A surface that mixes exposed hydrophobic side chains with lysine and arginine poses two chemical problems: a binder must cover the nonpolar parts closely, and it must leave the charges either paired or in water. Such a surface is found on the large ribosomal subunit protein bL27c, the target of the antibody Fv considered here. All structures are computer models, and the effects on binding are predicted by evaluating those models, not measured.

Target sequence: MAHKKGSGSTKNGRDSRSKRLGIKKYGGQTVKSGNIIIRQRGMKFKAGLNTKSGKDDTLFATANGIVFFKKRKNKPTTVDIILS

Starting Fv: VH: QVQLVQSGAEVKKPGSSVKVSCKASGGTSRGFVIGWVRQAPGQGLEWVGSVLPVPNYANYARKFQGRVTITADKSSNIAYMELTSLRFEDTAVYYCARIKFSTDGGLLFYNHFSMDVWGQGTTVTVSS VL: QSALTQPPSASGSPGQSVTISCTGTYNDDEYENSVSWYQQHAGKVPKLMIFEDSKRPSGVPDRFSGSKSGNTASLTVSGLQAEDEADYYCSSSTDDTFGLVFGGGTKLTVL

A model of the two together, with the target as the first chain:
Amino acid sequence: MAHKKGSGSTKNGRDSRSKRLGIKKYGGQTVKSGNIIIRQRGMKFKAGLNTKSGKDDTLFATANGIVFFKKRKNKPTTVDIILS
Amino acid sequence: QVQLVQSGAEVKKPGSSVKVSCKASGGTSRGFVIGWVRQAPGQGLEWVGSVLPVPNYANYARKFQGRVTITADKSSNIAYMELTSLRFEDTAVYYCARIKFSTDGGLLFYNHFSMDVWGQGTTVTVSS
Amino acid sequence: QSALTQPPSASGSPGQSVTISCTGTYNDDEYENSVSWYQQHAGKVPKLMIFEDSKRPSGVPDRFSGSKSGNTASLTVSGLQAEDEADYYCSSSTDDTFGLVFGGGTKLTVL
């Protein structure tokens, strides 16, 4: 691990660095209620069965189960949890 | 290579039950959904039901709801289809088949799938 | 009525092309479902020929091709050979989880 620290000006109340985006749970993976499935900006994926979107478009499981996806016609892919 | 081997032919009386097994062997695939399809003599293919072995989630065609139970045992790689209250019209060849989902970048599209490996079929004859 | 409609028969001479149609509700307002095609010789188990509308499994000759436009999927067999004589079924997923439906089947005769 590098021992040095970067020095720079700090901006009050604003951090332009966002959380890492992307798929956090893939098809066939087991999830528990509350697990984040996808971090996204905009609705590249839509919440489906047993999922919900947060204010920042993050998709999370609302039940325990297995992740599957459902392809839509000219619309974002839906993320579904098939209950275990 | 994945192979599906089914139990042997059965002759049953009306009102009785039949339980057909489907053992998966070989291959490196996992997480298969097993579908059950039947074909009456001279007729087309008809979906009966499917099972996802973990968590043993099954779904059935409306026509069979209440008479069919489909289960799977992950530890032995055997799926079962049991059909009760047999009628003459249930005379058919019953196939099991592996359902393979379309995938793209780790996404599994469960509304885009095919049956890529088929068992040899089990003939069930309902006769008095 | 069946959700997938196929002609009951089709025919062609060796070397010709034959197209089998499969008409259904592939373009619903919410979901688009893929089509698969199966070949079944008399007394044999079905064999997957086309998946995801147009893809061929390993070992299926490229003279078998699939397409889908609107509510109609098509299987085209070019360079028709005697061994292509069989029943052909289209299939698609339904709204039921892991559910599927088959067309009524098309008997292909090679003249």

Heavy- and light-chain residues carry the prefixes H: and L:, and target residues carry none. Numbering runs sequentially along each chain and follows no antibody scheme.

At the outset, CDR-H3 lies against the target strand containing F68, F69 and K70. CDR-H2 reaches F68, I82 and S84, CDR-L3 also touches F68, and the acidic CDR-L1 faces the basic stretch from K70 to K75. This design is the first running best.

## Trial 1

H:L107A shortens a leucine resting on F45 and F69, L:D29S alters a residue whose backbone bonds to K75, and L:Y31D replaces a ring lying against K70 and R72. With these in place, the binder is predicted to roughly match the running best, which is retained. The alanine reaches only F69, the serine backbone bonds to K73, and L:D31 forms a salt bridge with K70. That gain may offset the lost packing and the salt bridges L:E30 loses with K46 and R72.

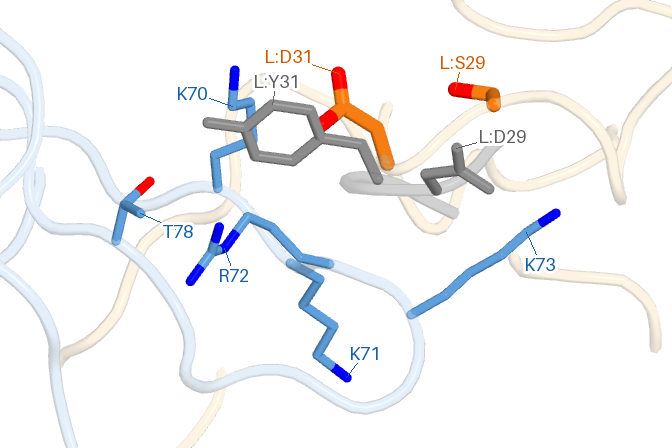
L:Y31D and L:D29S near K70, R72 and K73, with old side chains gray, new ones orange and target residues blue. Here and below, any dashes link polar atoms that lie close in one sampled model; a bond that most other predictions lack is treated as absent in the text.

## Trial 2

H:L52F enlarges a leucine on F68, and L:N27A trims a contact with K73. H:L108D changes a residue that packs against G27 and F68 and shares a backbone hydrogen bond with F69. Predicted binding worsens. H:F52 moves to G28 and I66, L:A27 only grazes K73, and H:D108 loses both its packing and its backbone bond. A carboxylate probably suits this nonpolar spot poorly, although the mutations cannot be judged separately.

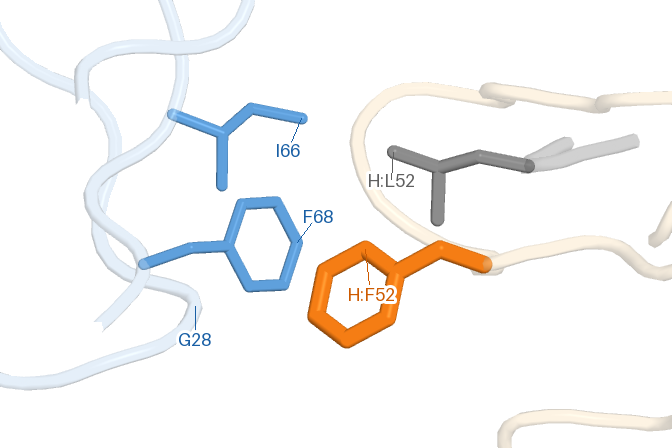
H:L52F with G28, I66 and F68.

## Trial 3

L:Y31D returns at K70 and R72, alongside H:L107Y at F45 and F69, and H:Y110S. The original H:Y110 spans F68, F69, K70, D80 and I82 and hydrogen bonds to D80. The model says this combination weakens the interface. H:Y107 adds I23 and L:D31 again pairs with K70, but H:S110, though still bonded to the F69 backbone, packs only on F68. Serine is probably too small to cover this broad patch.

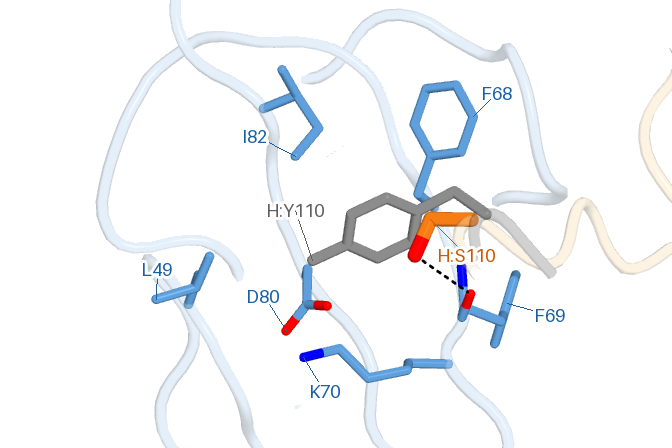
H:Y110S with F68, F69, K70, D80 and I82.

## Trial 4

H:P55V replaces a proline touching S84, H:N111E adds charge to a residue that meets K70 and the K71 backbone, and L:Y31K removes the ring from K70 and R72. With these applied, binding is expected to be reduced. The valine adds I66 and L83, while the glutamate makes only the contacts asparagine did. L:K31 loses R72 and brings a positive charge beside K70, a plausible source of repulsion.

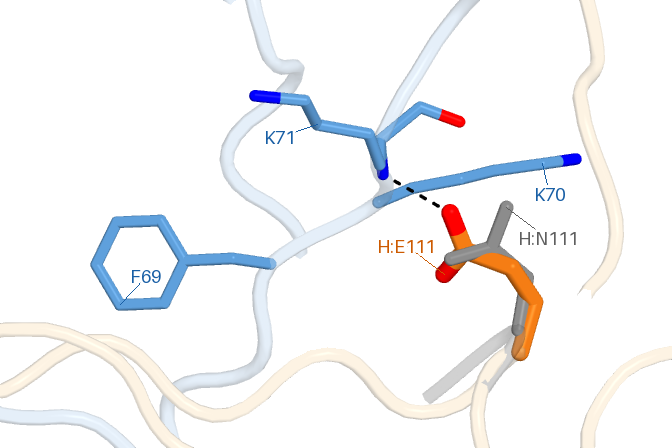
H:N111E near K70 and K71, with the old binder laid onto the new pose.

## Trial 5

H:Y57N removes a ring from I82, H:L108Y enlarges the leucine on G27 and F68, and L:D28E lengthens a residue that just brushes K73. Where these changes are made, computed affinity slips. H:Y108 keeps the leucine's contacts, L:E28 remains marginal, and H:N57 only skims I82 and L83. Lost packing on I82 may contribute, but the contacts offer no firm explanation.

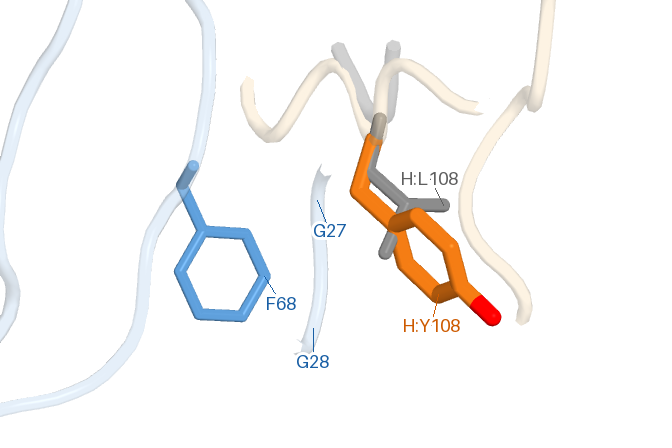
H:L108Y with G27, G28 and F68.

## Trial 6

H:P55V, at S84, is now combined with L:N27S, at K73, and L:F98Y, which adds a hydroxyl to a ring on F68. The binder is predicted to underperform the running best by a wide margin. The valine adds I66 and the serine lets go of K73. L:Y98 still touches F68, but H:F101 and H:L108 no longer do, and H:G106 loses its backbone bond to G27. The hydroxyl may disturb the fit around F68.

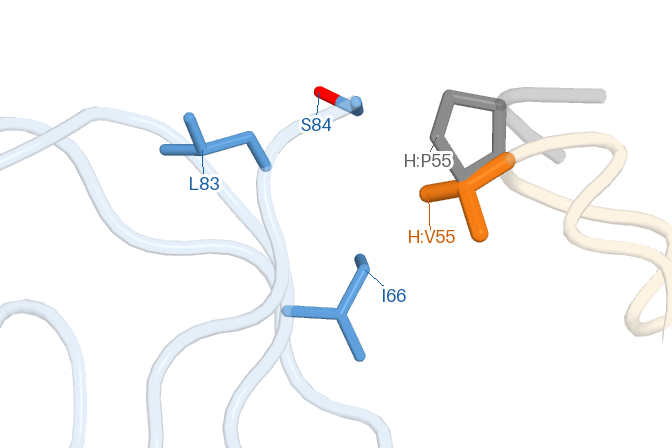
H:P55V with I66, L83 and S84.

## Trial 7

H:L52V shortens the leucine on F68, and L:T97L enlarges a threonine at the edge of I82. Modelled binding worsens. The valine scarcely reaches F68, and although L:L97 packs against I82, H:Y110 ceases to. One contact on I82 is thus traded for another, apparently leaving the thinner cover on F68 uncompensated.

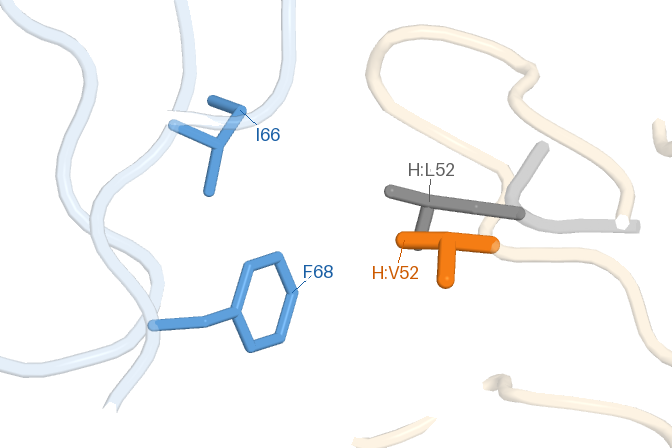
H:L52V with I66 and F68.

## Trial 8

H:L108Y, at G27 and F68, is joined by L:Y31S, at K70 and R72, and L:F98G, which deletes a side chain touching F68. The model says these greatly weaken the interface. It finds no reliable binding arrangement, so new contacts cannot be assigned. Since H:Y108 kept its contacts in trial 5 and a small residue at L:31 was tolerated in trial 1, suspicion falls on the loss of L:F98.

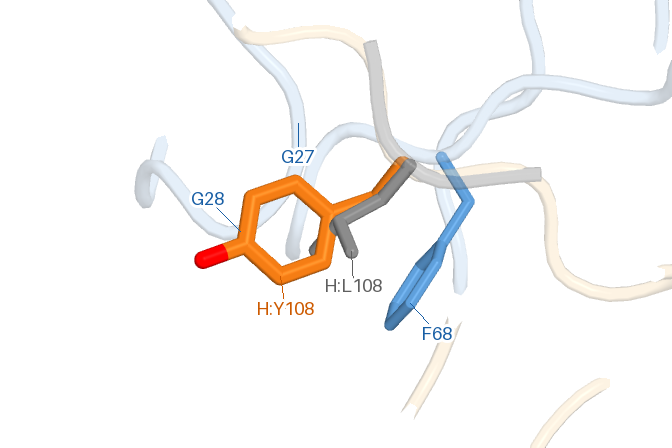
H:L108Y with G27, G28 and F68.

## Trial 9

L:D28N neutralizes a residue on the fringe of K73, and L:Y31F removes the hydroxyl from the ring on K70 and R72. Binding is predicted to be maintained, and the running best stands. L:N28 makes no lasting contact, while L:F31 packs on the same two residues as tyrosine. Neither the charge nor the hydroxyl appears to matter much.

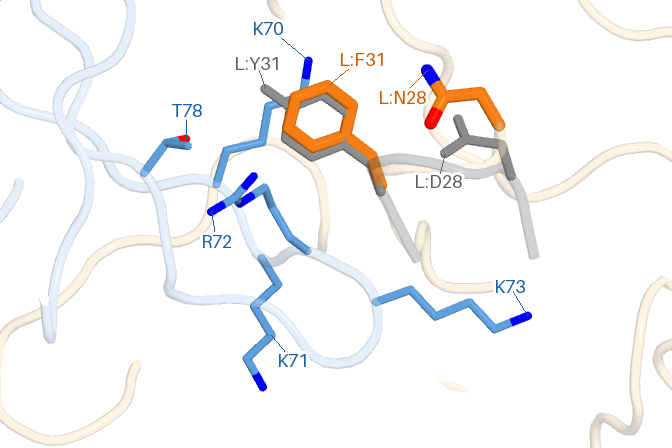
L:Y31F and L:D28N near K70, R72 and K73.

## Trial 10

H:F101L, H:Y110F and L:F98V alter three rings that all touch F68, and H:Y110F also removes the hydroxyl that bonds to D80. Computed affinity falls sharply. Again the complex cannot be modelled with confidence. Changing three neighbors of F68 at once may be too disruptive, and this is another large loss involving L:F98.

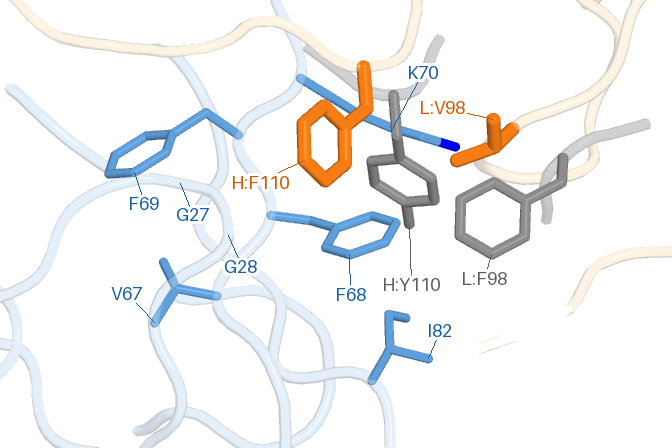
H:Y110F and L:F98V with F68, K70 and I82.

## Trial 11

H:P55V, at S84, is paired with H:F101L, at F68. The binder is predicted to outperform the running best, and both mutations are carried forward. H:V55 covers I66, L83 and S84, H:L101 keeps the F68 contact, and H:L52 gains I82. Broader nonpolar packing is the likely reason. Both mutations appeared earlier in losing combinations, which shows that a group's result need not apply to each member.

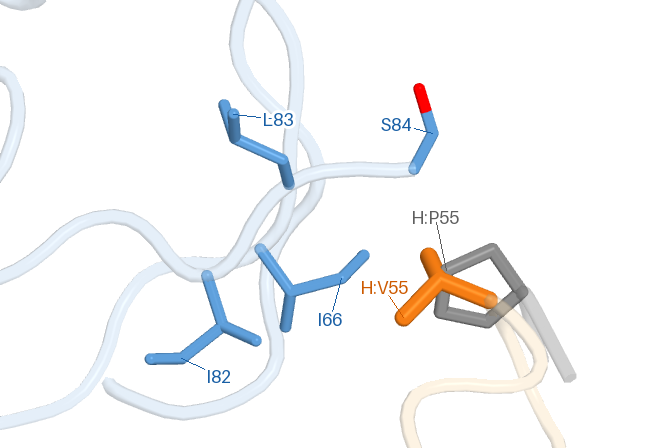
H:P55V with I66, I82, L83 and S84.

## Trial 12

H:G31A adds a methyl group to a residue with no stable contact, H:Y57S removes the ring from I82, and H:Y110L replaces the tyrosine spanning F68, F69, K70, D80 and I82. Predicted binding improves, and all three enter the running best. H:L110 loses the D80 hydrogen bond and F69 packing but retains the other contacts, including the backbone bond. Unlike serine, leucine seems large enough here. H:A31 stays uninvolved and H:S57 only brushes I82, so the contacts do not explain the gain.

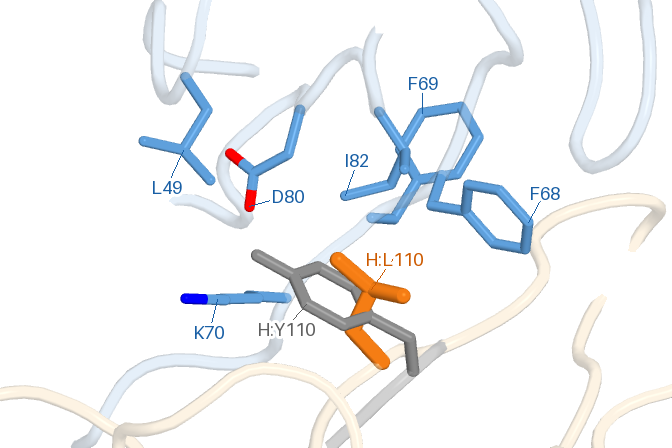
H:Y110L with F68, K70, D80 and I82.

## Trial 13

H:R30N and H:F113A change residues that make no consistent target contact, and H:V54A trims one that lightly touches I66. The model says these strengthen the interface, giving a new running best. The alanines add no contacts of their own, but H:N30 hydrogen bonds to T30 and the G28 backbone and packs against I66. H:S57 also gains a bond to the L83 backbone. These polar contacts, and the removal of an arginine near a basic target, may contribute.

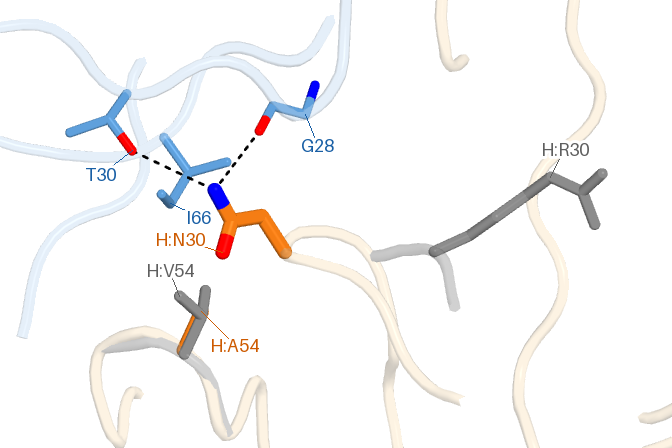
H:R30N and H:V54A near G28, T30 and I66, with the old binder laid onto the new pose.

## Trial 14

H:V55P and H:L101F restore the starting residues at positions now touching I66, L83 and S84, and F68, respectively. L:T94D adds a charge at a position without steady contact. Binding is expected to be greatly reduced. The proline barely reaches S84, the phenylalanine only grazes F68, and H:N30 loses G28 and I66. This supports the value of the valine and leucine as a pair, though L:D94, still out of contact, could act indirectly.

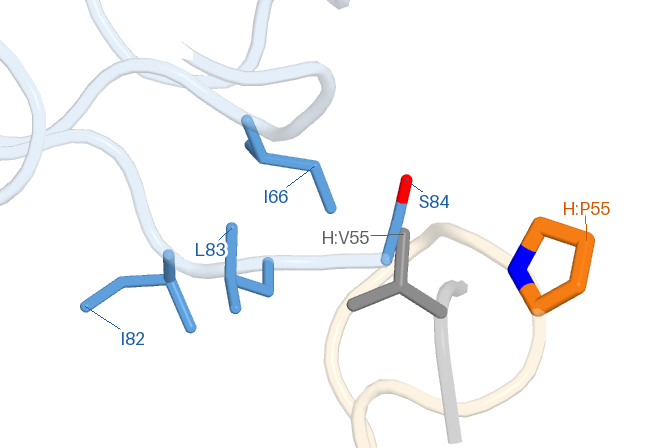
H:V55P with I66, L83 and S84.

## Trial 15

H:L107N makes the residue on F45 and F69 polar, and L:Y31I replaces the ring on K70 and R72. Computed affinity slips. The asparagine keeps only F69, and the isoleucine merely skims K70 through K73. Trial 1 also gave up F45, but there a salt bridge at L:31 may have compensated, which isoleucine cannot provide.

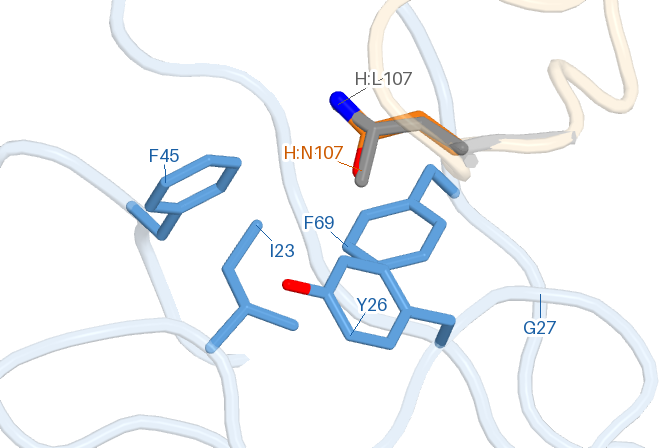
H:L107N with F45 and F69.

## Trial 16

H:N30Q lengthens the residue bonded to G28 and T30, H:L108F enlarges the leucine on G27 and F68, and H:F109L replaces a ring on F69, K70 and K71. The binder is predicted to roughly match the running best, so none is adopted. H:Q30 keeps I66 but loses both hydrogen bonds, and H:L109 loses K70. H:F108 adds G28, and H:D104 forms a salt bridge with K71. Gains and losses may cancel, or those hydrogen bonds may be worth little.

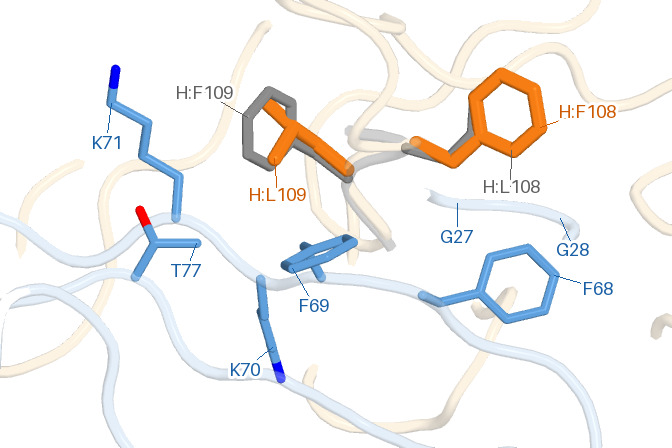
H:L108F and H:F109L with G27, G28, F68, F69 and K71.

## What the target favors

The best design comes from trial 13 and carries H:R30N, H:G31A, H:V54A, H:P55V, H:Y57S, H:F101L, H:Y110L and H:F113A. It is predicted to bind far better than the starting Fv, with a confidently modelled interface.

Final Fv: VH: QVQLVQSGAEVKKPGSSVKVSCKASGGTSNAFVIGWVRQAPGQGLEWVGSVLPAVNSANYARKFQGRVTITADKSSNIAYMELTSLRFEDTAVYYCARIKLSTDGGLLFLNHASMDVWGQGTTVTVSS VL: QSALTQPPSASGSPGQSVTISCTGTYNDDEYENSVSWYQQHAGKVPKLMIFEDSKRPSGVPDRFSGSKSGNTASLTVSGLQAEDEADYYCSSSTDDTFGLVFGGGTKLTVL

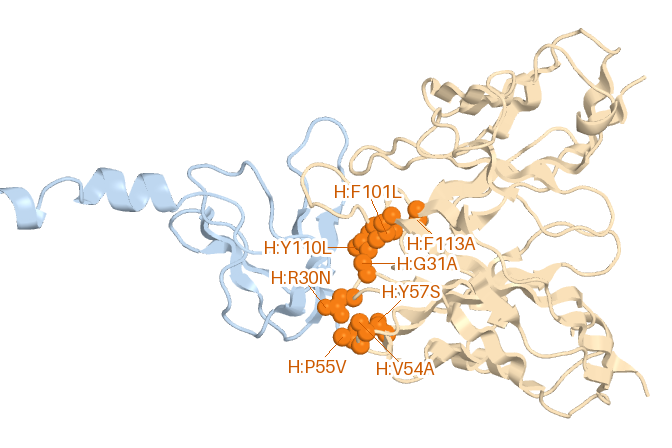
The whole final complex, with the target pale blue, the binder pale orange and side chains that differ from the start as orange spheres.

The predictions favor close nonpolar cover of F68, supplied by leucines at H:52, H:101, H:108 and H:110, alanine at H:31 and phenylalanine at L:98. Backbone hydrogen bonds from H:108 and H:110 to F69 hold CDR-H3 along the strand, while H:L107 and H:F109 pack on F69. Around I66 and L83, the preferred design has valine at H:55, with small polar residues at H:30 and H:57 bonding to the target backbone. The basic stretch accepts an aromatic ring or aspartate at L:31, with L:E30 paired to R72.

The predictions argue against changing L:F98, since every trial that does so fares far worse, although always with other mutations present. With the same caution, they disfavor valine or phenylalanine at H:52, a charge at H:108, a side chain as small as serine at H:110, and a lysine at L:31 facing the target's own positive charges.